# A nanobody against a Burkholderiaceae DUF995 protein

The surface this nanobody covers is made of strands and loops that mix aromatic and charged side chains. It belongs to a DUF995 domain-containing protein from Burkholderiaceae. All structures and outcomes here are computed predictions, and none comes from an assay.

Target sequence: MIGVLLLAGAALAQTSPANKPIESTHRAGPNGLEGWIESYPFEDGQSYPTTLVIAQGRYVIRRIKGDPFVWRWMFWENGKQVAYQTGSLHFNLWCVLVDIPSGRELAHHDCYRELADDAPAWVKSLQDAR

Starting nanobody: QVQLVESGGGLVQPGGSLRLSCVASGFTSDDYFMNWFRQAPGKEREFVAGVRGVSGRTYYADSVKGRFTVSRDDAKNTVYLQMNSLKPEDTGVYYCKRIDFTLRKVLWGQGTQVTVSS

Predicted starting complex, target first:
């Protein structure tokens, strides 16, 4: 069906949105959820992973801004929650747990260093997430 | 026109204090990260401390926790680095860095020298 794609080119009123985000691979979750990272290009030629996007079906249901970046993340509690790491590169990383239906922060934990044996399960699992 | 202007560096004895300032002009948003970095001679720049504009949350390298404090005065668009209990190992050029997510710009100041010596 190559010819059909060429007809889409007839809408050549091309805007060049300078600020289009780069999306990570979309990762599927339970109950029709999916999530991905949006990274925005800056003048220095680098893209910064600033936003975790959660969608269900065809709808974006959460946009979680990092503080300032989002590094690792995963669904938790069968998709009722999402966990993510935020902070500045290699220092002062925090792990944050968010309730997806409400968008409320449920918990946070220092996750920069080697974790104590009694650290919460969601924090330990997040260290191995992508 | 956006710019970062640093001040407050100098020579101080061990155990002394200094307060660095970084004035950010031309910015209109709180969607930023303002960081302090330092560079000793012959070494790479290293993160010292920072603050996230939207949350006010602050971040510190282990080597400065408990001794350095980041604060800000939003009315003056200024971020401060209060440095107490200074050690010779704190000697270096201190840089203010801003990552501005509204303008999608990364800016560095020119640096200010901090020397801790007897």
């Amino acid at each position: 069906m190559i010819g059909v794609l060429l007809l889409a080119g007839a809408a050549l009123a091309q805007t060049s949105p300078a600020n289009k985000p780069i999306e990570s691979t979309h990762r599927a979750g339970p109950n029709g959820l999916e999530g991905w990272i949006e990274s925005y290009p800056f003048e220095d030629g680098q893209s910064y992973p600033t936003t975790l996007v959660i969608a269900q079906g065809r709808y974006v249901i959460r946009r979680i801004k990092g503080d300032p970046f989002v590094w690792r993340w995963m669904f938790w509690e069968n998709g009722k929650q999402v966990a993510y790491q935020t902070g500045s590169l290699h220092f002062n990383l925090w792990c944050v747990l968010v309730d997806i239906p409400s968008g409320r922060e449920l918990a946070h934990h220092d996750c920069y260093r080697e974790l104590a044996d009694d650290a919460p399960a969601w924090v330990k699992s997040l260290q191995d997430a992508r | 026109q956006v710019q970062l202007v640093e001040s407050g560096g100098g020579l101080v004895q061990p155990g002394g204090s200094l307060r660095l300032s970084c004035v950010a002009s031309g910015f209109t948003s709180d969607d930023y990260f303002m960081n302090w970095f330092r560079q000793a001679p012959g070494k790479e720049r290293e993160f010292v401390a920072g603050v996230r504009g939207v949350s006010g949350r602050t971040y510190y390298a282990d080597s400065v926790k408990g001794r350095f404090t980041v604060s800000r005065d939003d009315a003056k668009n200024t971020v401060y680095l209060q440095m107490n209990s200074l050690k010779p190992e704190d000697t270096g050029v201190y840089y203010c860095k801003r990552i501005d997510f509204t303008l999608r710009k990364v800016l560095w100041g020119q640096g200010t020298q901090v020397t801790v010596s007897s």

Numbering runs sequentially along each chain, without an antibody scheme. Every change is in the binder, and each variant is compared with the template, the best design so far. CDR1, CDR2 and CDR3 are the nanobody's binding loops.

## p.Arg52Tyr + p.Val106His

Arg52 in CDR2 lies against the target's Asp67 and Pro68, forming a salt bridge with the aspartate. Val106 in CDR3 touches target Asp44 and Tyr48. The variant is predicted to bind far more tightly and becomes the template.

Tyr52 keeps the packing without the salt bridge. His106 meets target Phe42 and hydrogen-bonds to Asp44, Gln46 and Tyr48, as valine's side chain cannot. This comparison cannot divide the credit.

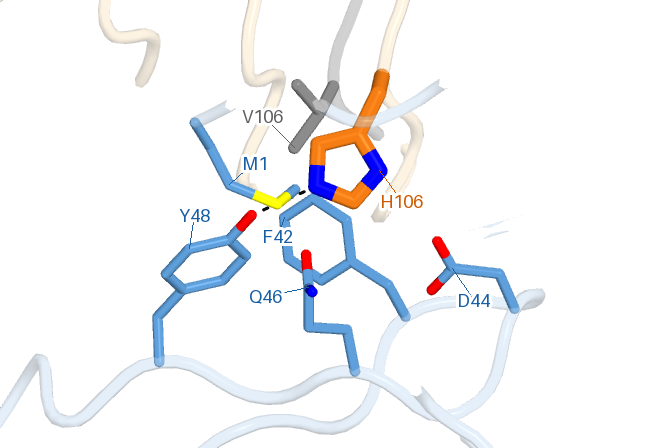
p.Val106His beside target Phe42, Asp44, Gln46 and Tyr48, with the old side chain gray, the new one orange and the target blue. Only one of the repeated predictions is pictured each time, with dashes for its possible hydrogen bonds; the text counts only contacts that most of the models share.

## p.Phe33Leu

Phe33 in CDR1 rests on target Pro68, Phe69 and Ser88. The substitution enhances predicted affinity and is carried forward.

Leucine touches the same residues, so the contacts leave the gain unexplained. A smaller hydrophobic group may simply fit more comfortably.

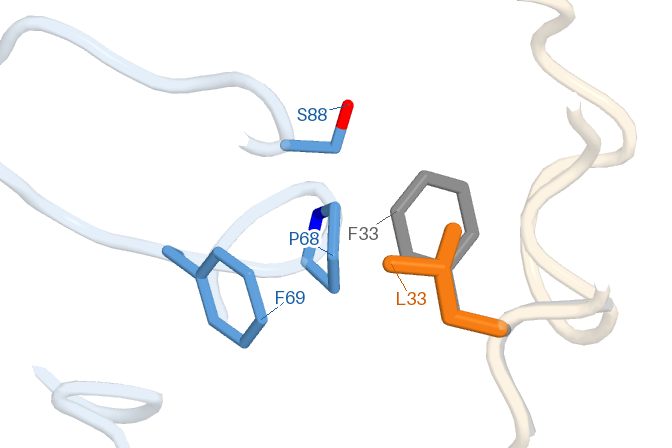
p.Phe33Leu beside target Pro68, Phe69 and Ser88.

## p.Tyr59Phe + p.Arg104Leu

Tyr59 in CDR2 hydrogen-bonds to the target's Asp67 backbone and covers Gly87, Ser88 and Asn92. Arg104 in CDR3 hydrogen-bonds to target Asn19, leans on Tyr40 and Phe42, and pairs backbone to backbone with Glu43. So edited, the binder is expected to bind about as strongly, and the template stays.

Both side-chain hydrogen bonds disappear, while the packing and backbone pairing survive, suggesting that those side-chain bonds add little.

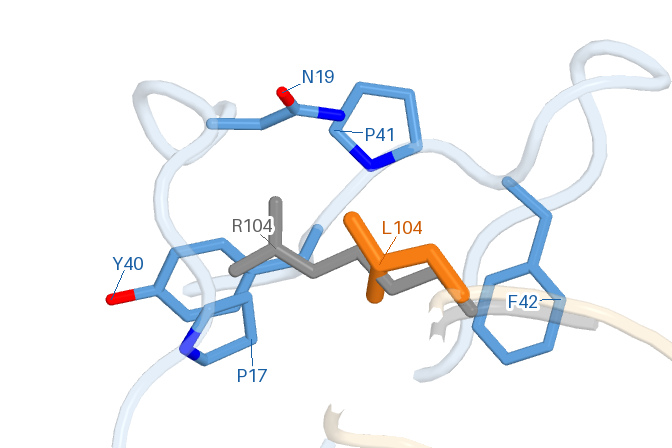
p.Arg104Leu beside target Pro17, Asn19, Tyr40 and Phe42.

## p.Tyr59His

Histidine replaces the tyrosine that bonds to the target's Asp67 backbone. The modelled complex holds about as before, and the template is unchanged.

His59 hydrogen-bonds to target Ser88 and still touches Asn92. This site seems to accept different rings.

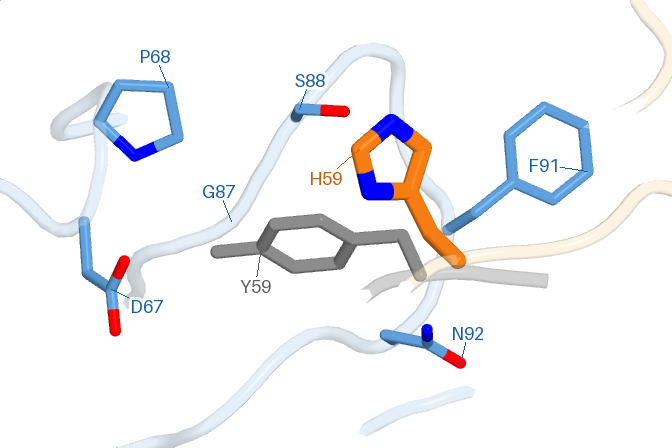
p.Tyr59His near target Asp67, Ser88 and Asn92.

## p.Thr58Asn + p.Phe101Lys

Thr58 in CDR2 only grazes target Asn92, whereas Phe101 in CDR3 nestles among target Phe42, Tyr48, Thr50, Pro68 and Phe69. With these changes, the nanobody becomes a weaker predicted binder and is set aside.

The binder shifts, with Asn58 still peripheral. Lys101 bonds to the target's Gly66 and Pro68 backbone but leaves the aromatic residues. Placing a charge in this hydrophobic patch is the likelier cost.

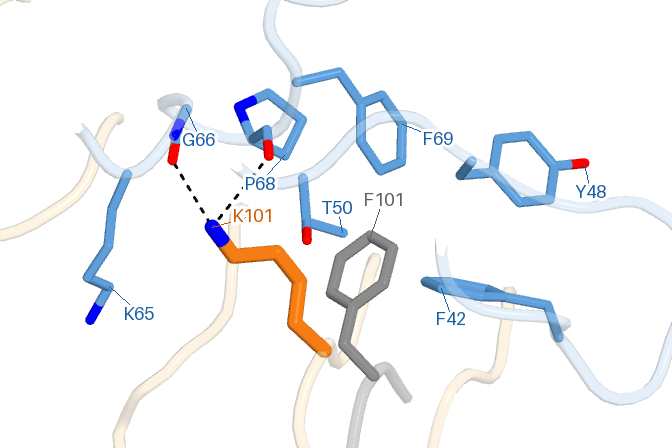
p.Phe101Lys among target Phe42, Tyr48, Thr50, Gly66, Pro68 and Phe69.

## p.Tyr52Glu + p.Thr58Ser + p.Lys105Phe

In the current template, Tyr52 hydrogen-bonds to target Lys65 and rests on Asp67 and Pro68. Thr58 skims target Asn92, and Lys105 in CDR3 touches target Glu43. By the model's reckoning, this variant binds far more weakly, so it is dropped.

No reliable binding arrangement emerges. Glu52 might repel target Asp67, and Phe105 removes a positive charge beside Glu43, but neither effect is isolated.

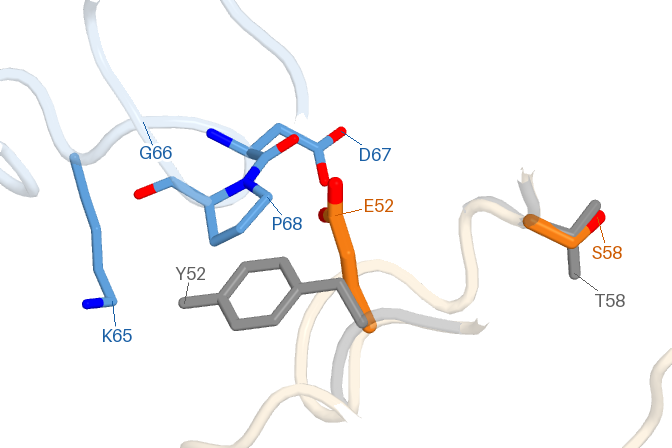
p.Tyr52Glu + p.Thr58Ser laid onto the template's pose, with target Lys65 to Pro68.

## p.Tyr52Gly

This change removes the side chain lying along the target's Lys65–Pro68 loop. The variant is predicted to bind far more weakly than the template, which stands.

Gly52 scarcely reaches target Asp67, the binder moves, and Leu33 loses target Phe69. The ring probably helps seat neighboring residues too.

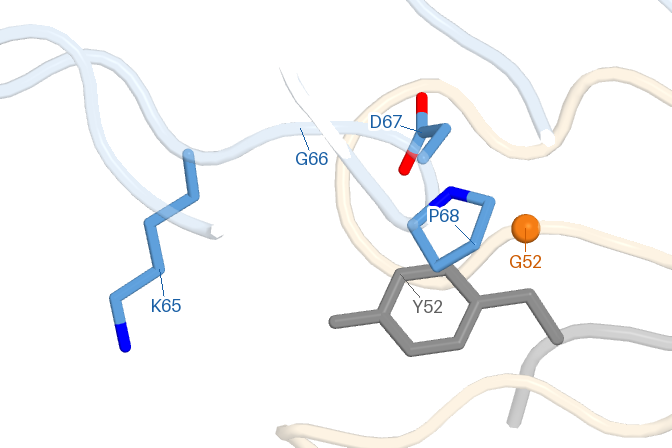
p.Tyr52Gly beside target Lys65, Gly66, Asp67 and Pro68.

## p.Tyr52Arg

The original arginine returns in place of the ring on target Asp67 and Pro68. The substitution sharply reduces predicted affinity and is not kept.

The salt bridge to target Asp67 returns, but the bond to Lys65 goes, and binder Leu33, Arg57 and Phe-like packing by Tyr59 all give ground. Tyrosine's shape and hydroxyl appear to be worth more than the charge pair.

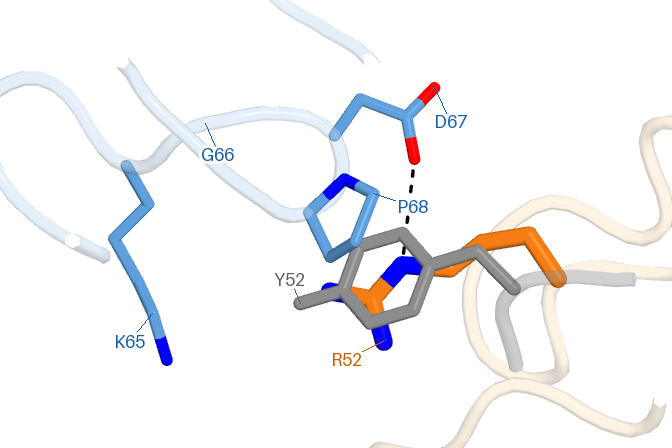
p.Tyr52Arg beside target Lys65, Asp67 and Pro68.

## p.Arg104Lys

Arg104 bonds to target Asn19 and lies across Tyr40 and Phe42. With lysine there, the binder is expected to hold the target about as strongly, so the template remains.

Lys104 gives up target Asn19 but keeps the aromatic packing and backbone bond to Glu43. Arginine's tip again looks dispensable.

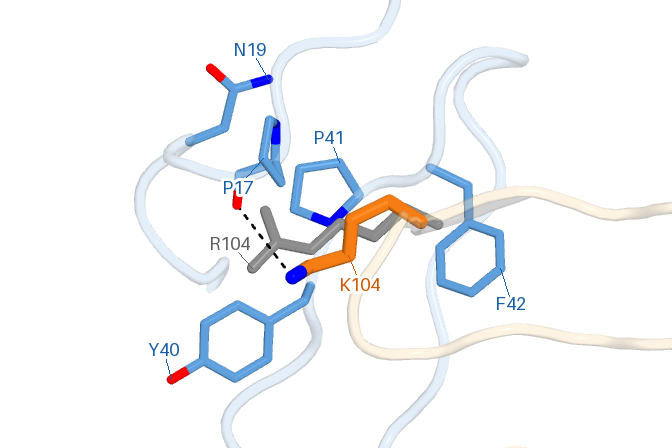
p.Arg104Lys near target Asn19, Tyr40 and Phe42.

## p.Phe101Tyr + p.Arg104Gly

Phe101 fills the target's hydrophobic patch, and Arg104 covers target Tyr40 and Phe42. Owing to these changes, the modelled complex weakens greatly, and the variant is discarded.

The binder repositions. Tyr101 gains target Tyr40 and Asn19 but leaves Thr50 and Pro68, while Gly104 loses the backbone bond to Glu43. The added hydroxyl, a more flexible loop, or both could be responsible.

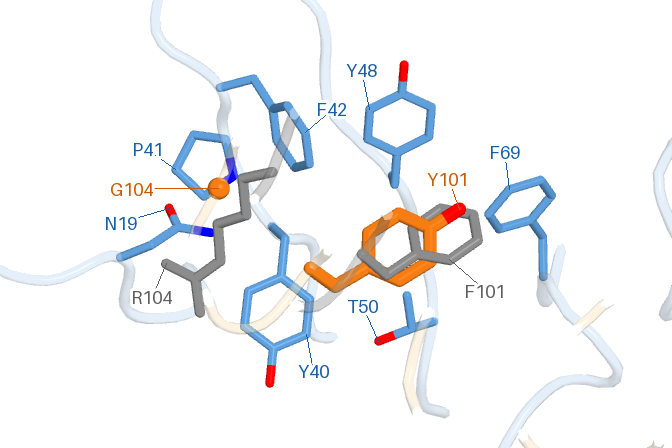
p.Phe101Tyr + p.Arg104Gly among target Asn19, Tyr40, Phe42, Thr50 and Phe69.

## p.Tyr52Ile + p.Phe101Val + p.Arg104Met

Tyr52 and Phe101 both touch target Pro68, while Arg104 lies on Tyr40 and Phe42. Once altered, the nanobody becomes a far weaker predicted binder and is not retained.

In a shifted complex, Ile52 touches only target Asp67, and Val101 misses Tyr48 and Phe69. Met104 preserves the packing, so the lost rings are the likelier cause.

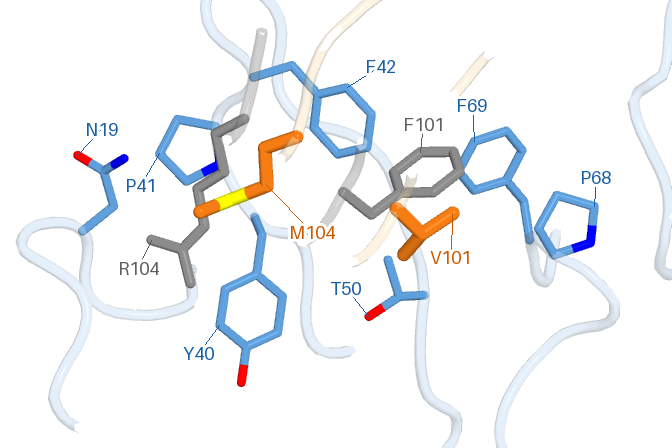
p.Arg104Met + p.Phe101Val near target Tyr40, Phe42, Thr50, Pro68 and Phe69.

## p.Tyr59Asn + p.Asp100Leu + p.Arg104Ile

Tyr59 covers target Gly87, Ser88 and Asn92, Asp100 in CDR3 brushes target Phe42, and Arg104 pairs with Glu43's backbone. The model rates this variant a much weaker binder, leaving the template in place.

It finds no dependable pose. Losing the ring at 59 or reshaping CDR3 could matter, but there are no contacts to decide between them.

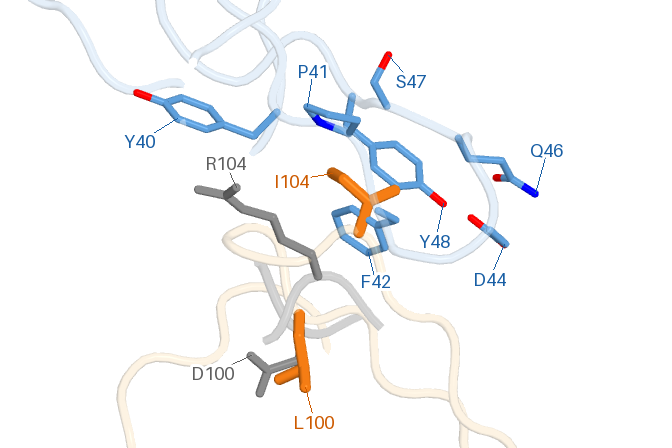
p.Arg104Ile + p.Asp100Leu laid onto the template's pose, with target Tyr40, Phe42, Asp44 and Tyr48.

## p.Tyr59Phe + p.Ile99Met + p.Lys105Arg

Tyr59 bonds to the target's Asp67 backbone, Ile99 in CDR3 touches target Phe42 and Tyr48, and Lys105 rests on Glu43. The variant is predicted to bind more tightly and becomes the template.

Phe59 keeps the packing without the hydrogen bond. The longer Met99 also reaches target Phe69, and Arg105 forms a salt bridge with Glu43. These additions plausibly help, though neither is tested alone.

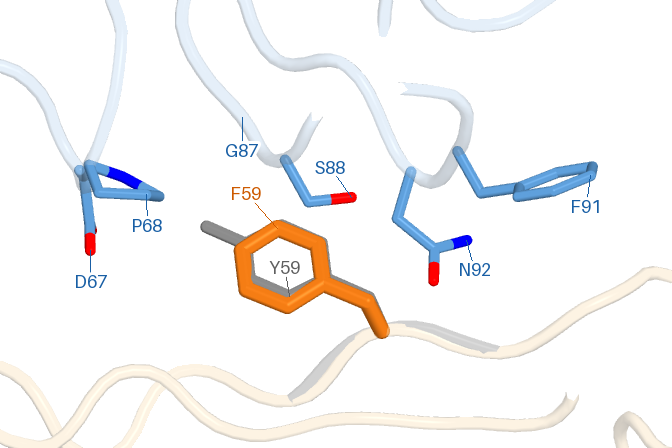
p.Tyr59Phe near target Asp67, Gly87, Ser88 and Asn92, with the earlier binder laid onto the variant's pose.

## p.Leu33Ile + p.Tyr52Lys + p.Arg104Gly

Leu33 touches target Pro68 and Phe69, and Tyr52 bonds to Lys65. Arg104 now bonds to the target's Ala18 backbone and covers Tyr40, Pro41 and Phe42. The substitutions reduce predicted affinity and are not adopted.

Ile33 keeps its contacts. Lys52 bonds to the target's Gly66 backbone but leaves Lys65 and Asp67, and Gly104 retains only the backbone bond to Glu43. Binder Asp31 also loses its salt bridge to target Lys65. The changes at 52 and 104 are the likelier causes.

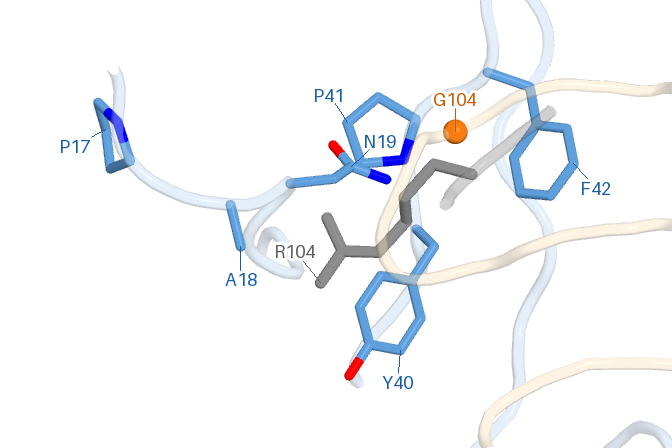
p.Arg104Gly near target Ala18, Tyr40, Pro41 and Phe42.

## p.Asp31Trp + p.Arg57Gln + p.Arg104Ile

Asp31 in CDR1 pairs with target Lys65, Arg57 in CDR2 lies on target Asp67 and Trp94, and Arg104 covers Tyr40 to Phe42. So edited, the binder is expected to bind far less strongly, and the template holds.

The model cannot place it confidently. Removing charges that complement the target loop may hurt, as may branched isoleucine at 104.

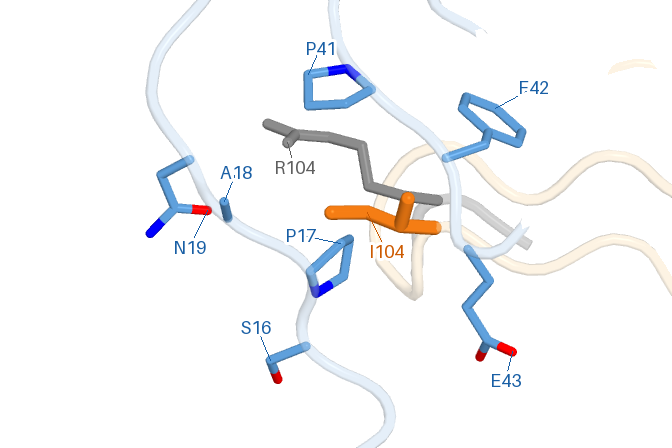
p.Arg104Ile laid onto the template's pose, with target Ala18, Pro41, Phe42 and Glu43.

## p.Asp31Leu + p.Phe101Ser + p.Arg104Lys

Asp31 pairs with target Lys65, Phe101 contacts Phe42, Thr50, Pro68 and Phe69, and Arg104 lies on Tyr40 to Phe42. With these changes the computed complex weakens greatly, and the variant is dropped.

No convincing pose results. Lys104 is tolerated in the earlier template, which points toward the lost ring or salt bridge.

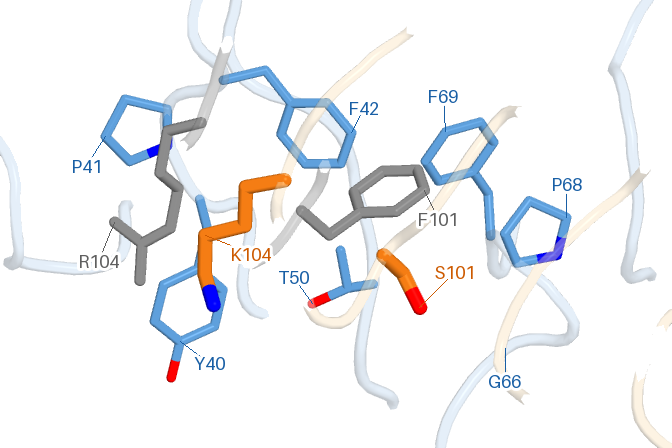
p.Arg104Lys + p.Phe101Ser near target Tyr40, Phe42, Thr50, Pro68 and Phe69.

## p.Phe101Asn

Asparagine replaces the ring between target Phe42, Thr50, Pro68 and Phe69. The nanobody becomes a far weaker predicted binder, so the template is kept.

This change alone leaves no trustworthy pose. A small polar amide probably cannot fill the hydrophobic patch.

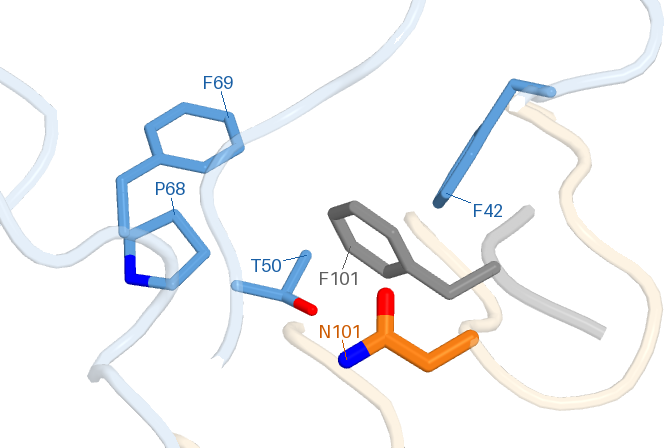
p.Phe101Asn among target Phe42, Thr50, Pro68 and Phe69.

## What this target wants

The best design carries p.Phe33Leu + p.Arg52Tyr + p.Tyr59Phe + p.Ile99Met + p.Lys105Arg + p.Val106His. It is predicted to bind far better than the starting nanobody, through a confidently modelled interface.

Final nanobody: QVQLVESGGGLVQPGGSLRLSCVASGFTSDDYLMNWFRQAPGKEREFVAGVYGVSGRTFYADSVKGRFTVSRDDAKNTVYLQMNSLKPEDTGVYYCKRMDFTLRRHLWGQGTQVTVSS

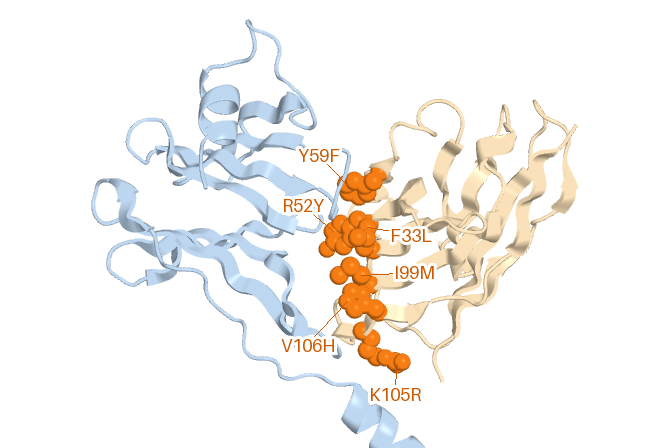
The final complex, target pale blue and binder pale orange, with side chains that differ from the start as orange spheres.

The predictions favor two aromatic anchors on the binder: Tyr52 along the target's Lys65–Pro68 loop, and Phe101 between target Phe42 and Phe69. Leucine suits position 33 better than phenylalanine. Met99 against the target's aromatic residues, Arg105 beside Glu43 and His106 bonding to Asp44 and Tyr48 all belong to favored combinations, though their individual contributions are unknown.

Binder position 59 accepts several rings, and 104 accepts arginine, lysine or, alongside Phe59, leucine. Asp31 and Arg57 seem prudent to keep, although neither is changed alone.

The predictions argue against small or charged residues at 52 and 101, even when they offer a new salt bridge or hydrogen bond. Glycine and isoleucine at 104 also warrant caution, since they appear only in combinations predicted to bind more weakly.